# Tuning a Minibinder for an Actinomycetes Protein

The target is an unannotated protein from an Actinomycetes bacterium, and the sequence used may represent just one domain of it. The binding site consists of a short, glycine-rich helix and the loops and strand around it.

Target sequence: MRRSVRAGLVAVSMSTVVIAGCGGSSGSDSGSTDGATPPDVVAKGDDALKFDQARYAATAGSVEIELVNSGSQPHSLLIEKVSGFKKLSVSGKGDIDRGTATLEPGTYTIYCDVVGHRGAGMEAKLIIS

Starting binder, a 63-residue minibinder: NYYISREEARELMREFILAVERGELSRREFLRRFRRLYRLLRENGYSDDARWFYEFFEYYYGQ

Folding the sequences together gives this model.
């Protein structure tokens, strides 16, 4: 088990273990070791109850979104009006969760549904083009 | 006379929510600050923010 606790790495998502072999072009512990592609969007939540950016952008189609917890408060990420996207959830500092949404071009709102956090300003635009 | 921008209102909500989560408010202070801010949100027409703030109130007051 990798130290797993390397900042931001991860014990690795369990699902992606399967894909680790696909990209064995080099490196034992590099991203290709897990077979994962880089996420299209990385949103970081902090203890000020905010995402780290007001706007994120990605190309239409299959969009991989990663939520990273920069603080100790629990956070989540949902896409407004996209009910098929399973919400992302992180509970402790450094926790990461990932998911994929199929999105047509347009402007979407992502938000945290932990009680109070959206009202505190924890939402952002996701611009898909 | 009590105009507030949406960003300013969210800043006040954030400060209140953090204070509640840290256990910094007495029950009396919680109720007083909630009522004032909730009224302000409604008077300024921030309906979504008011609804989300009321959900926060129900969660913590019902504990």
């Amino acid at each position: 088990m990798r130290r797993s606790v390397r900042a931001g790495l991860v014990a690795v998502s369990m699902s992606t273990v399967v894909i680790a072999g696909c990209g064995g072009s080099s490196g034992s512990d590099s991203g290709s070791t897990d077979g994962a592609t880089p996420p299209d969007v990385v949103a970081k939540g902090d203890d000020a109850l905010k995402f780290d950016q007001a706007r994120y952008a990605a190309t239409a189609g299959s969009v991989e979104i990663e939520l990273v917890n920069s603080g100790s408060q629990p956070h989540s990420l949902l896409i407004e009006k996209v009910s098929g996207f399973k919400k992302l959830s992180v509970s402790g500092k450094g926790d990461i969760d990932r998911g994929t949404a199929t999105l047509e071009p347009g402007t979407y709102t992502i938000y945290c549904d932990v009680v109070g956090h959206r009202g505190a300003g924890m939402e952002a635009k996701l611009i898909i083009s | 006379n009590y105009y507030i921008s949406r960003e300013e209102a969210r800043e006040l909500m954030r400060e209140f929510i953090l204070a509640v989560e840290r256990g910094e408010l007495s029950r009396r202070e919680f109720l007083r600050r909630f009522r004032r801010l909730y009224r302000l949100l409604r008077e300024n027409g921030y309906s979504d923010d008011a609804r989300w703030f009321y959900e926060f109130f129900e969660y913590y007051y019902g504990q």

The binder faces this site with its first and third helices. On helix 1, Arg10 forms a salt bridge with target Glu123, Arg14 hydrogen-bonds to the backbone of target Ala48 and Ala120, and Glu21 hydrogen-bonds to target Gln73. Between them, Met13, Ile17 and Leu18 rest on target Gly119, Gly116 and Leu49, respectively. On helix 3, Trp52, Phe56 and Tyr59 cover the target from Val115 to Gly119.

Nothing here is measured in a laboratory: structures and outcomes alike are computed predictions. Each mutant is made from, and compared with, the best design so far, called the incumbent. All mutations are in the binder, and target residues are identified as such.

## 1. Arg10Ala + Phe56Tyr

Introducing Arg10Ala + Phe56Tyr sharply lowers the binder's predicted affinity. Alanine cannot reproduce arginine's salt bridge to target Glu123 or its packing on target Gly121, while tyrosine adds a hydroxyl to a ring lying on target Val115 and Gly116. The mutant has no reliable docked structure, and either change could be responsible.

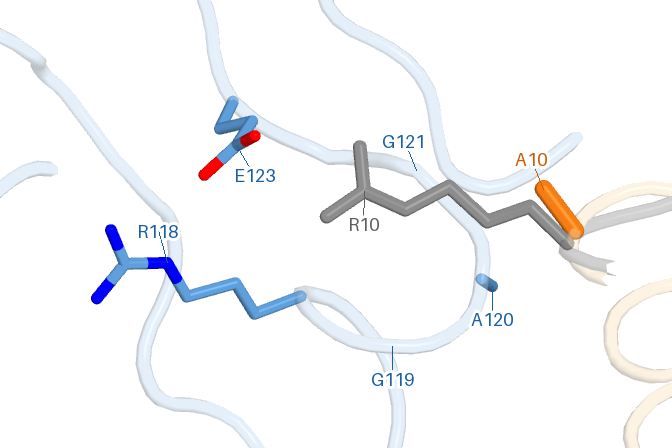
Arg10Ala near target Gly121 and Glu123, overlaid on the earlier design's pose, with the old side chain gray, the new one orange and target residues blue. Each close-up shows one of several predicted models, with close polar atoms joined by dashes; the description keeps to bonds found in a majority of the models.

## 2. Glu21Leu + Leu37Val

With Glu21Leu + Leu37Val in place, modelled binding is stronger than for the incumbent. Leu21 gives up the hydrogen bond to target Gln73 and only grazes that residue and target Leu49. Position 37, on helix 2, makes no lasting contact before or after. The hydrogen bond is evidently dispensable, though the contacts do not explain the gain. This mutant becomes the incumbent.

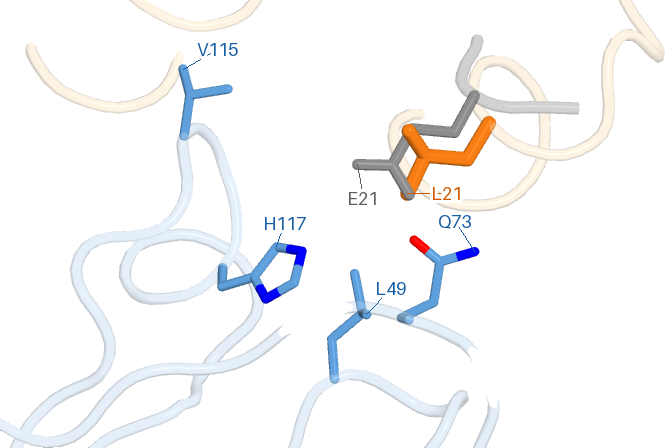
Glu21Leu beside target Leu49 and Gln73.

## 3. Phe56Leu + Tyr60Trp

The Phe56Leu + Tyr60Trp pair greatly reduces predicted affinity. In the incumbent, Phe56 packs against target Val115 and Gly116, while Tyr60 only brushes the valine. The mutant's placement is uncertain. Glycine leaves its backbone exposed to a flat ring, and leucine may cover it less well, although the bulkier Trp60 could also interfere.

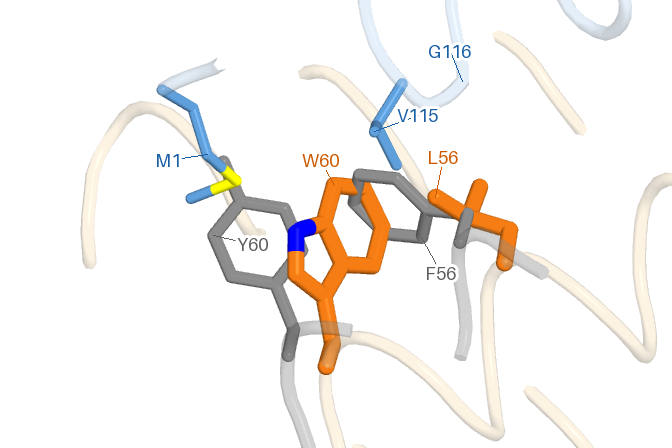
Phe56Leu + Tyr60Trp near target Val115 and Gly116.

## 4. Arg10Lys + Tyr59Arg + Tyr60Asp

Arg10Lys + Tyr59Arg + Tyr60Asp makes the binder stick far less tightly in the prediction. Lysine retains the positive charge opposite target Glu123, but both tyrosines near target Val115 become charged. No dependable pose emerges. Charges are plausibly poor neighbors for the hydrophobic valine, so lysine cannot be judged separately.

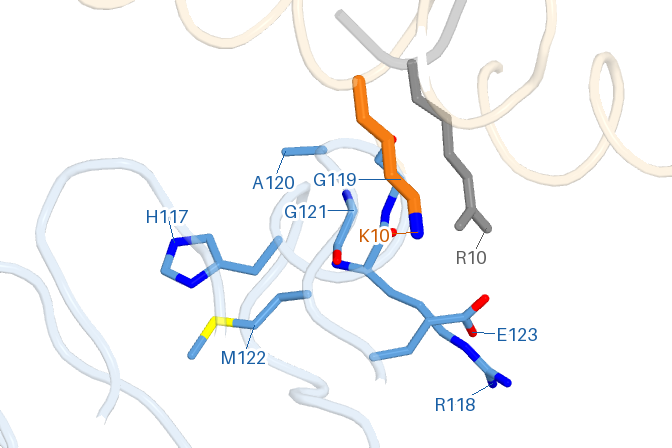
Arg10Lys near target Gly121 and Glu123, overlaid on the earlier design's pose.

## 5. Trp52Asp + Tyr60Asn

Introducing Trp52Asp + Tyr60Asn lowers computed affinity steeply. Trp52 lies across target Arg118 and Gly119, whereas the much smaller aspartate finds no steady partner here. Asn60 also loses the light touch on target Val115. Giving up aromatic surface with nothing in return is a likely cost.

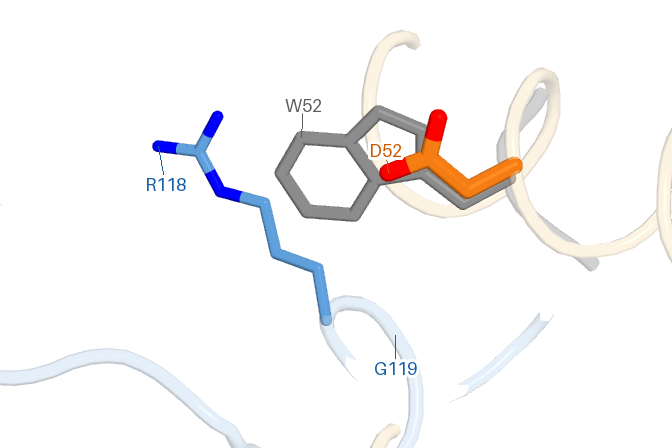
Trp52Asp beside target Arg118 and Gly119.

## 6. Arg10Asp + Trp52Tyr

With Arg10Asp + Trp52Tyr, predicted binding is much weaker than for the incumbent. Aspartate puts a negative charge where arginine paired with target Glu123, and tyrosine offers a smaller ring to target Arg118 and Gly119. Charge repulsion is a reasonable suspect, but no trustworthy pose is available to confirm it.

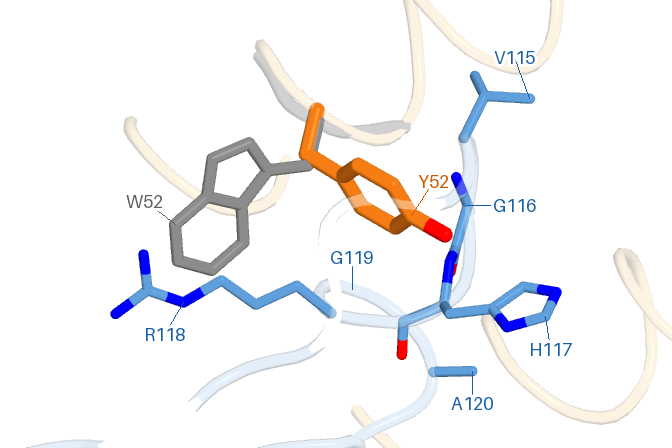
Trp52Tyr near target Arg118 and Gly119, overlaid on the earlier design's pose.

## 7. Arg10Asn + Glu55Val

The Arg10Asn + Glu55Val combination reduces predicted affinity. The binder shifts, and Asn10 exchanges the salt bridge to target Glu123 for a hydrogen bond to the backbone of target Gly119 and packing on target Gly121. Ile17 gains contact with target Ala120, while position 55 loses its faint contact with target Val115. The two mutations cannot be weighed separately.

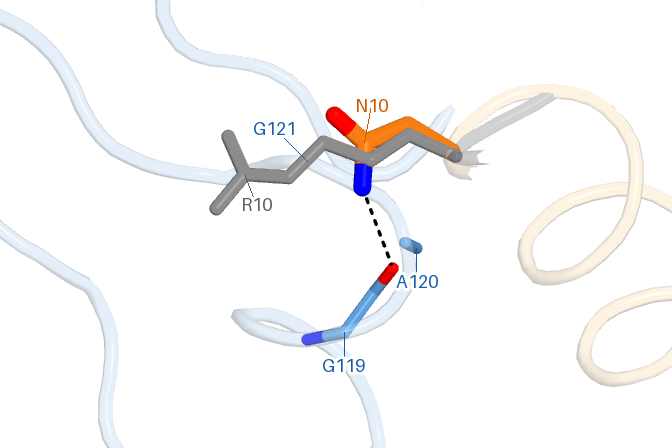
Arg10Asn near target Gly119 and Gly121, with the old binder overlaid on the new pose.

## 8. Phe56Asn + Tyr60Phe

Phe56Asn + Tyr60Phe is expected to loosen the binder's hold greatly. The mutant cannot be placed with confidence. Position 60 loses only a hydroxyl at the interface's edge, so the likelier cause is replacing the ring on target Val115 and Gly116 with a small polar amide.

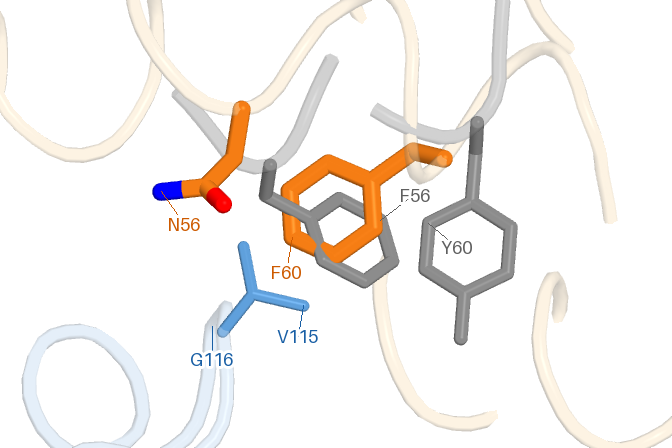
Phe56Asn + Tyr60Phe near target Val115 and Gly116, overlaid on the earlier design's pose.

## 9. Glu8Ala + Arg10Asn

Introducing Glu8Ala + Arg10Asn raises predicted affinity. Asn10 again bonds to the backbone of target Gly119, but in this shifted pose the binder's Arg6 takes over the salt bridge to target Glu123, and Glu11 pairs with target Lys50. Position 8 has no steady contact in either form. These replacement ion pairs may explain why the result differs from mutant 7. Both mutations pass into the new incumbent.

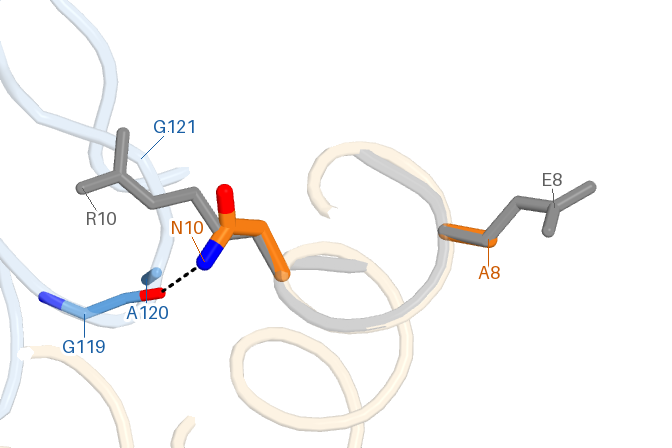
Glu8Ala + Arg10Asn with target Gly119, Ala120 and Gly121, the old binder overlaid on the new pose.

## 10. Asn10Arg + Trp52Asp

With Asn10Arg + Trp52Asp in place, modelled binding is far weaker than for the incumbent. The restored arginine reaches target Glu123 and the backbone of target Arg118, but the pose moves and the salt bridges from Arg6 and Glu11 disappear. Asp52 replaces none of tryptophan's packing on target Arg118 and Gly119, which probably adds to the loss.

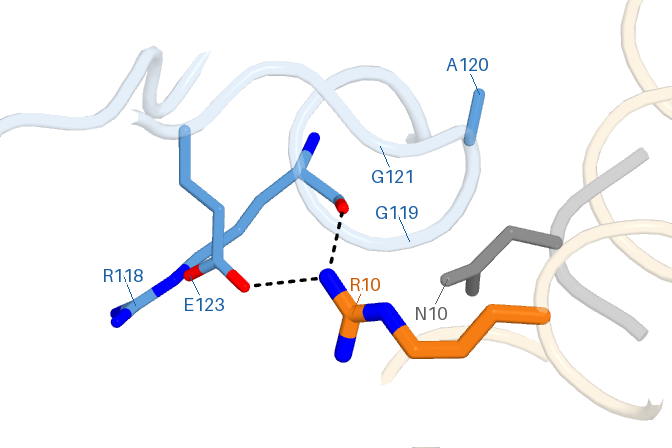
Asn10Arg near target Arg118, Gly119 and Glu123.

## 11. Asn10Arg + Glu15Asp + Trp52Asp

The Asn10Arg + Glu15Asp + Trp52Asp combination strongly reduces computed affinity. As before, the pose shifts, Arg10 pairs with target Glu123, Asp52 is unengaged, and Arg6 and Glu11 lose their partners. Position 15 stays off the interface. New packing of Leu18 on target Ala48 and Leu21 on target Leu49 apparently cannot compensate.

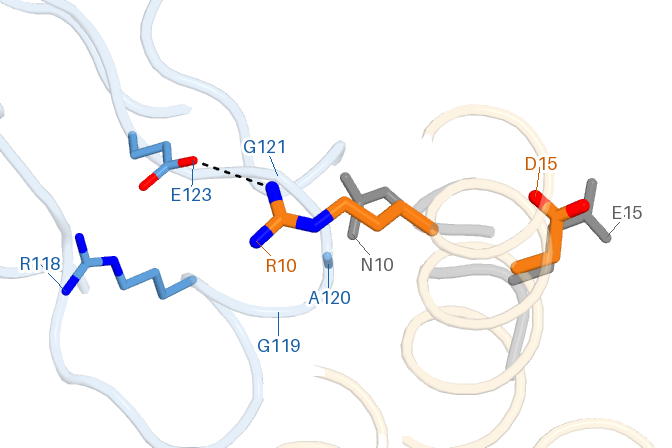
Asn10Arg + Glu15Asp with target Arg118, Gly119 and Glu123.

## 12. Ile17Ala + Arg35Glu

Ile17Ala + Arg35Glu leaves the binder sticking about as tightly as before in the prediction. Ile17 packs on target Leu49, Gly116 and Ala120, whereas alanine only skims the leucine. Leu21 now packs on target Leu49, perhaps offsetting the loss, and position 35 stays clear of the target. Bulk at position 17 seems unnecessary, but the incumbent stands.

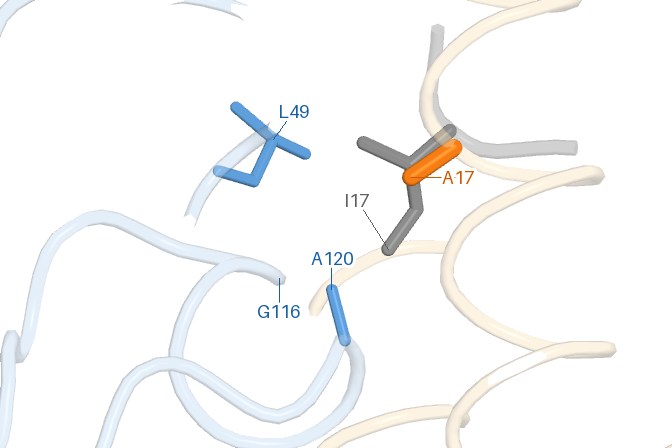
Ile17Ala beside target Leu49, Gly116 and Ala120.

## 13. Ile4Val + Trp52Asp

Introducing Ile4Val + Trp52Asp drastically lowers predicted affinity. No convincing pose remains. Ile4 lies in a loop with no steady target contact, and valine is a conservative replacement, so suspicion falls mainly on removing tryptophan from target Arg118 and Gly119.

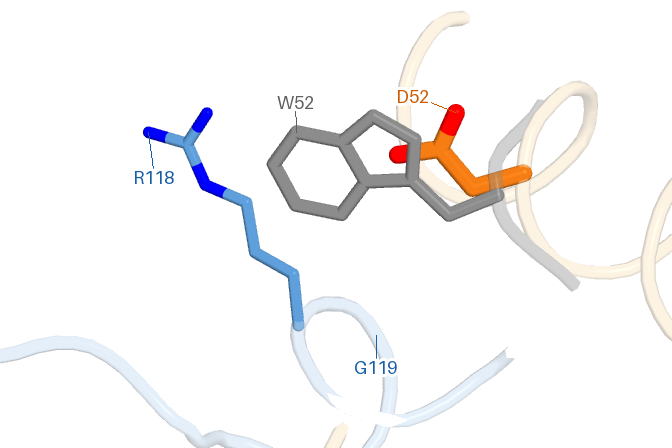
Trp52Asp near target Arg118 and Gly119.

## 14. Leu18Tyr + Ser26Trp + Phe56Ile

With Leu18Tyr + Ser26Trp + Phe56Ile, expected binding falls far below the incumbent's. Tyrosine enlarges the side chain facing target Leu49, isoleucine removes the ring from target Val115 and Gly116, and tryptophan enters a loop outside the interface. The docking is unreliable, and although the result resembles other Phe56 replacements, no single cause is isolated.

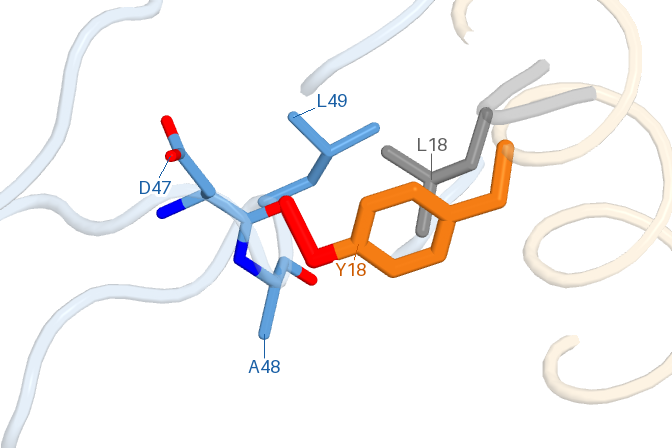
Leu18Tyr near target Asp47, Ala48 and Leu49.

## 15. Leu21Phe + Phe30Ile + Gln63Met

The Leu21Phe + Phe30Ile + Gln63Met combination severely reduces predicted affinity. Leu21 only grazes target Gln73, and the other two positions have no steady target contact. The mutant lacks a credible pose, which these contacts do not explain. Disturbed packing within the binder is one possibility.

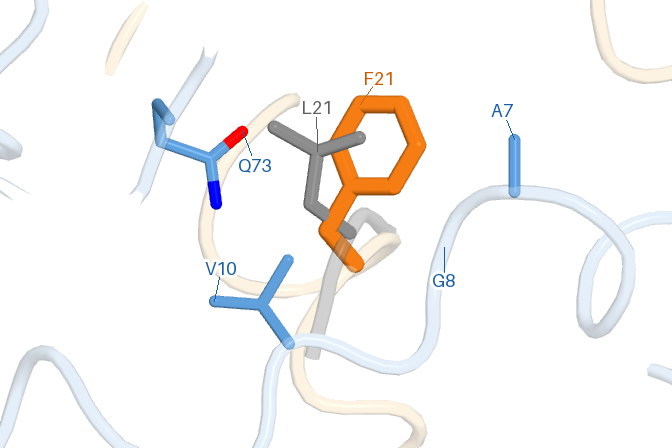
Leu21Phe near target Gln73, overlaid on the earlier design's pose.

## 16. Asn10Arg + Phe53Ala

Asn10Arg + Phe53Ala is predicted to make the binder stick much more tightly. The pose shifts, and Arg10 trades asparagine's backbone bond for packing on target Gly121 and Glu123, taking over the salt bridge from Arg6. Position 53 has no steady target contact, so any effect of shrinking it is probably indirect. Unlike mutants 10 and 11, this one also keeps Trp52 and the Glu11 salt bridge. It becomes the incumbent.

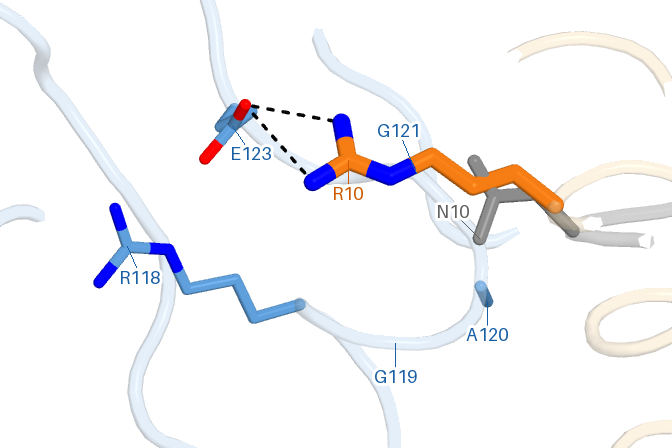
Asn10Arg beside target Gly121 and Glu123.

## 17. Leu18Val + Leu41Phe + Trp52Asp

Introducing Leu18Val + Leu41Phe + Trp52Asp lowers modelled affinity by a wide margin. Valine shortens the side chain resting on target Leu49, aspartate removes the ring from target Arg118 and Gly119, and phenylalanine adds bulk to helix 2, away from the target. With the pose uncertain, any of them could contribute.

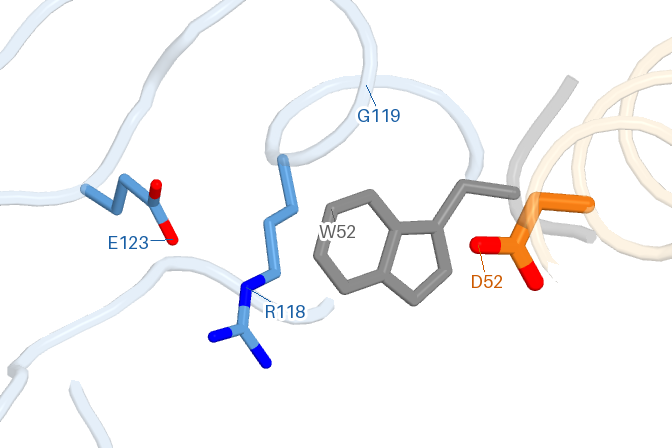
Trp52Asp near target Arg118, Gly119 and Glu123.

## 18. Tyr2Phe + Ile17Val + Trp52Asp

With Tyr2Phe + Ile17Val + Trp52Asp in place, predicted binding is stronger than for the incumbent. Here Asp52 packs against target Gly116 and Gly119 and hydrogen-bonds to their backbone, a good use for a short carboxylate. Val17 keeps only the contact with target Leu49, and position 2 stays off the interface. Met13 gains packing on target Gly116 and Asp49 on target Gly119, although Arg10 now lies near the like-charged target Arg118.

Every earlier Asp52 mutant retains Ile17 and fares much worse. The smaller Val17, perhaps together with Ala53, may let aspartate approach the backbone, though no mutant tests this alone. All three mutations are carried forward.

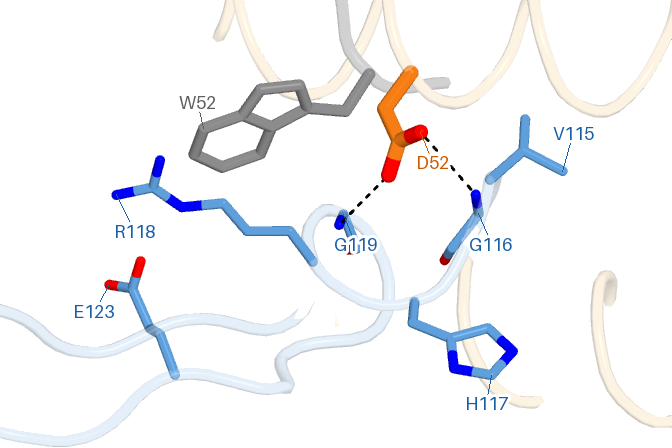
Trp52Asp beside target Gly116, Arg118 and Gly119.

## 19. Ser5Pro + Glu43Asp

The Ser5Pro + Glu43Asp pair is essentially neutral for predicted affinity. Neither position, one in a loop and the other on helix 2, holds a contact with the target before or after, which fits the lack of effect. The incumbent is retained.

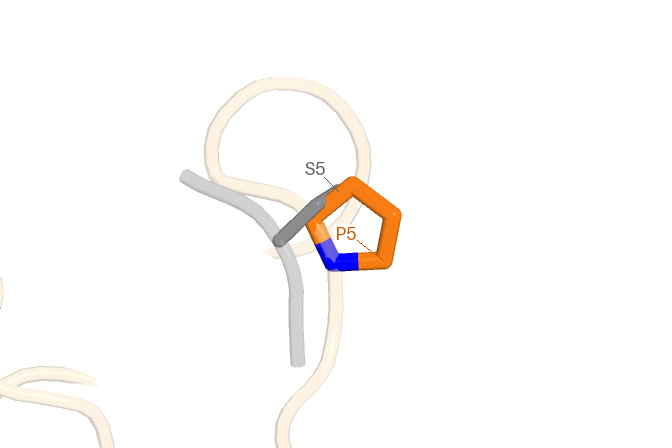
Ser5Pro, with no target residue close enough to be drawn.

## What the target wants from a binder

The best design is mutant 18, which carries Tyr2Phe + Glu8Ala + Ile17Val + Glu21Leu + Leu37Val + Trp52Asp + Phe53Ala relative to the start. Its interface is modelled with confidence, and its predicted binding is far stronger than the starting binder's.

Final binder: NFYISREAARELMREFVLAVLRGELSRREFLRRFRRVYRLLRENGYSDDARDAYEFFEYYYGQ

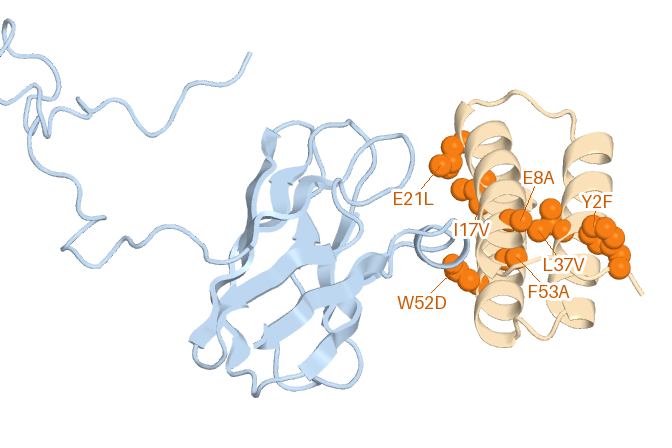
The final complex, with the target pale blue, the binder pale orange and side chains that differ from the start as orange spheres.

On helix 1, the predictions favor a positive partner for target Glu123, supplied by Arg10 in the best design, and a negative partner for target Lys50, supplied by Glu11. Arg14 bonds to the backbone of target Ala48, although this position is never varied. Nonpolar side chains fill the space between: Met13, also untested, covers target Gly116, Gly119 and Ala120, while Val17 and Leu18 meet target Leu49. Position 17 can be small, and position 21 need not form a hydrogen bond.

On helix 3, the predictions favor aromatic Phe56 and Tyr59 against target Val115, with Phe56 also covering target Gly116. Position 52 needs to engage the glycine-rich stretch, either as a tryptophan lying across it or as an aspartate bonded to its backbone. The aspartate is favored only in the design that also carries Phe2, Val17 and Ala53.

The changes to avoid are replacing Phe56, placing charges against target Val115, leaving target Glu123 without a positive partner, and removing Trp52 with no new contact in its place. Because every mutant combines mutations, these preferences remain inferences from the predicted patterns.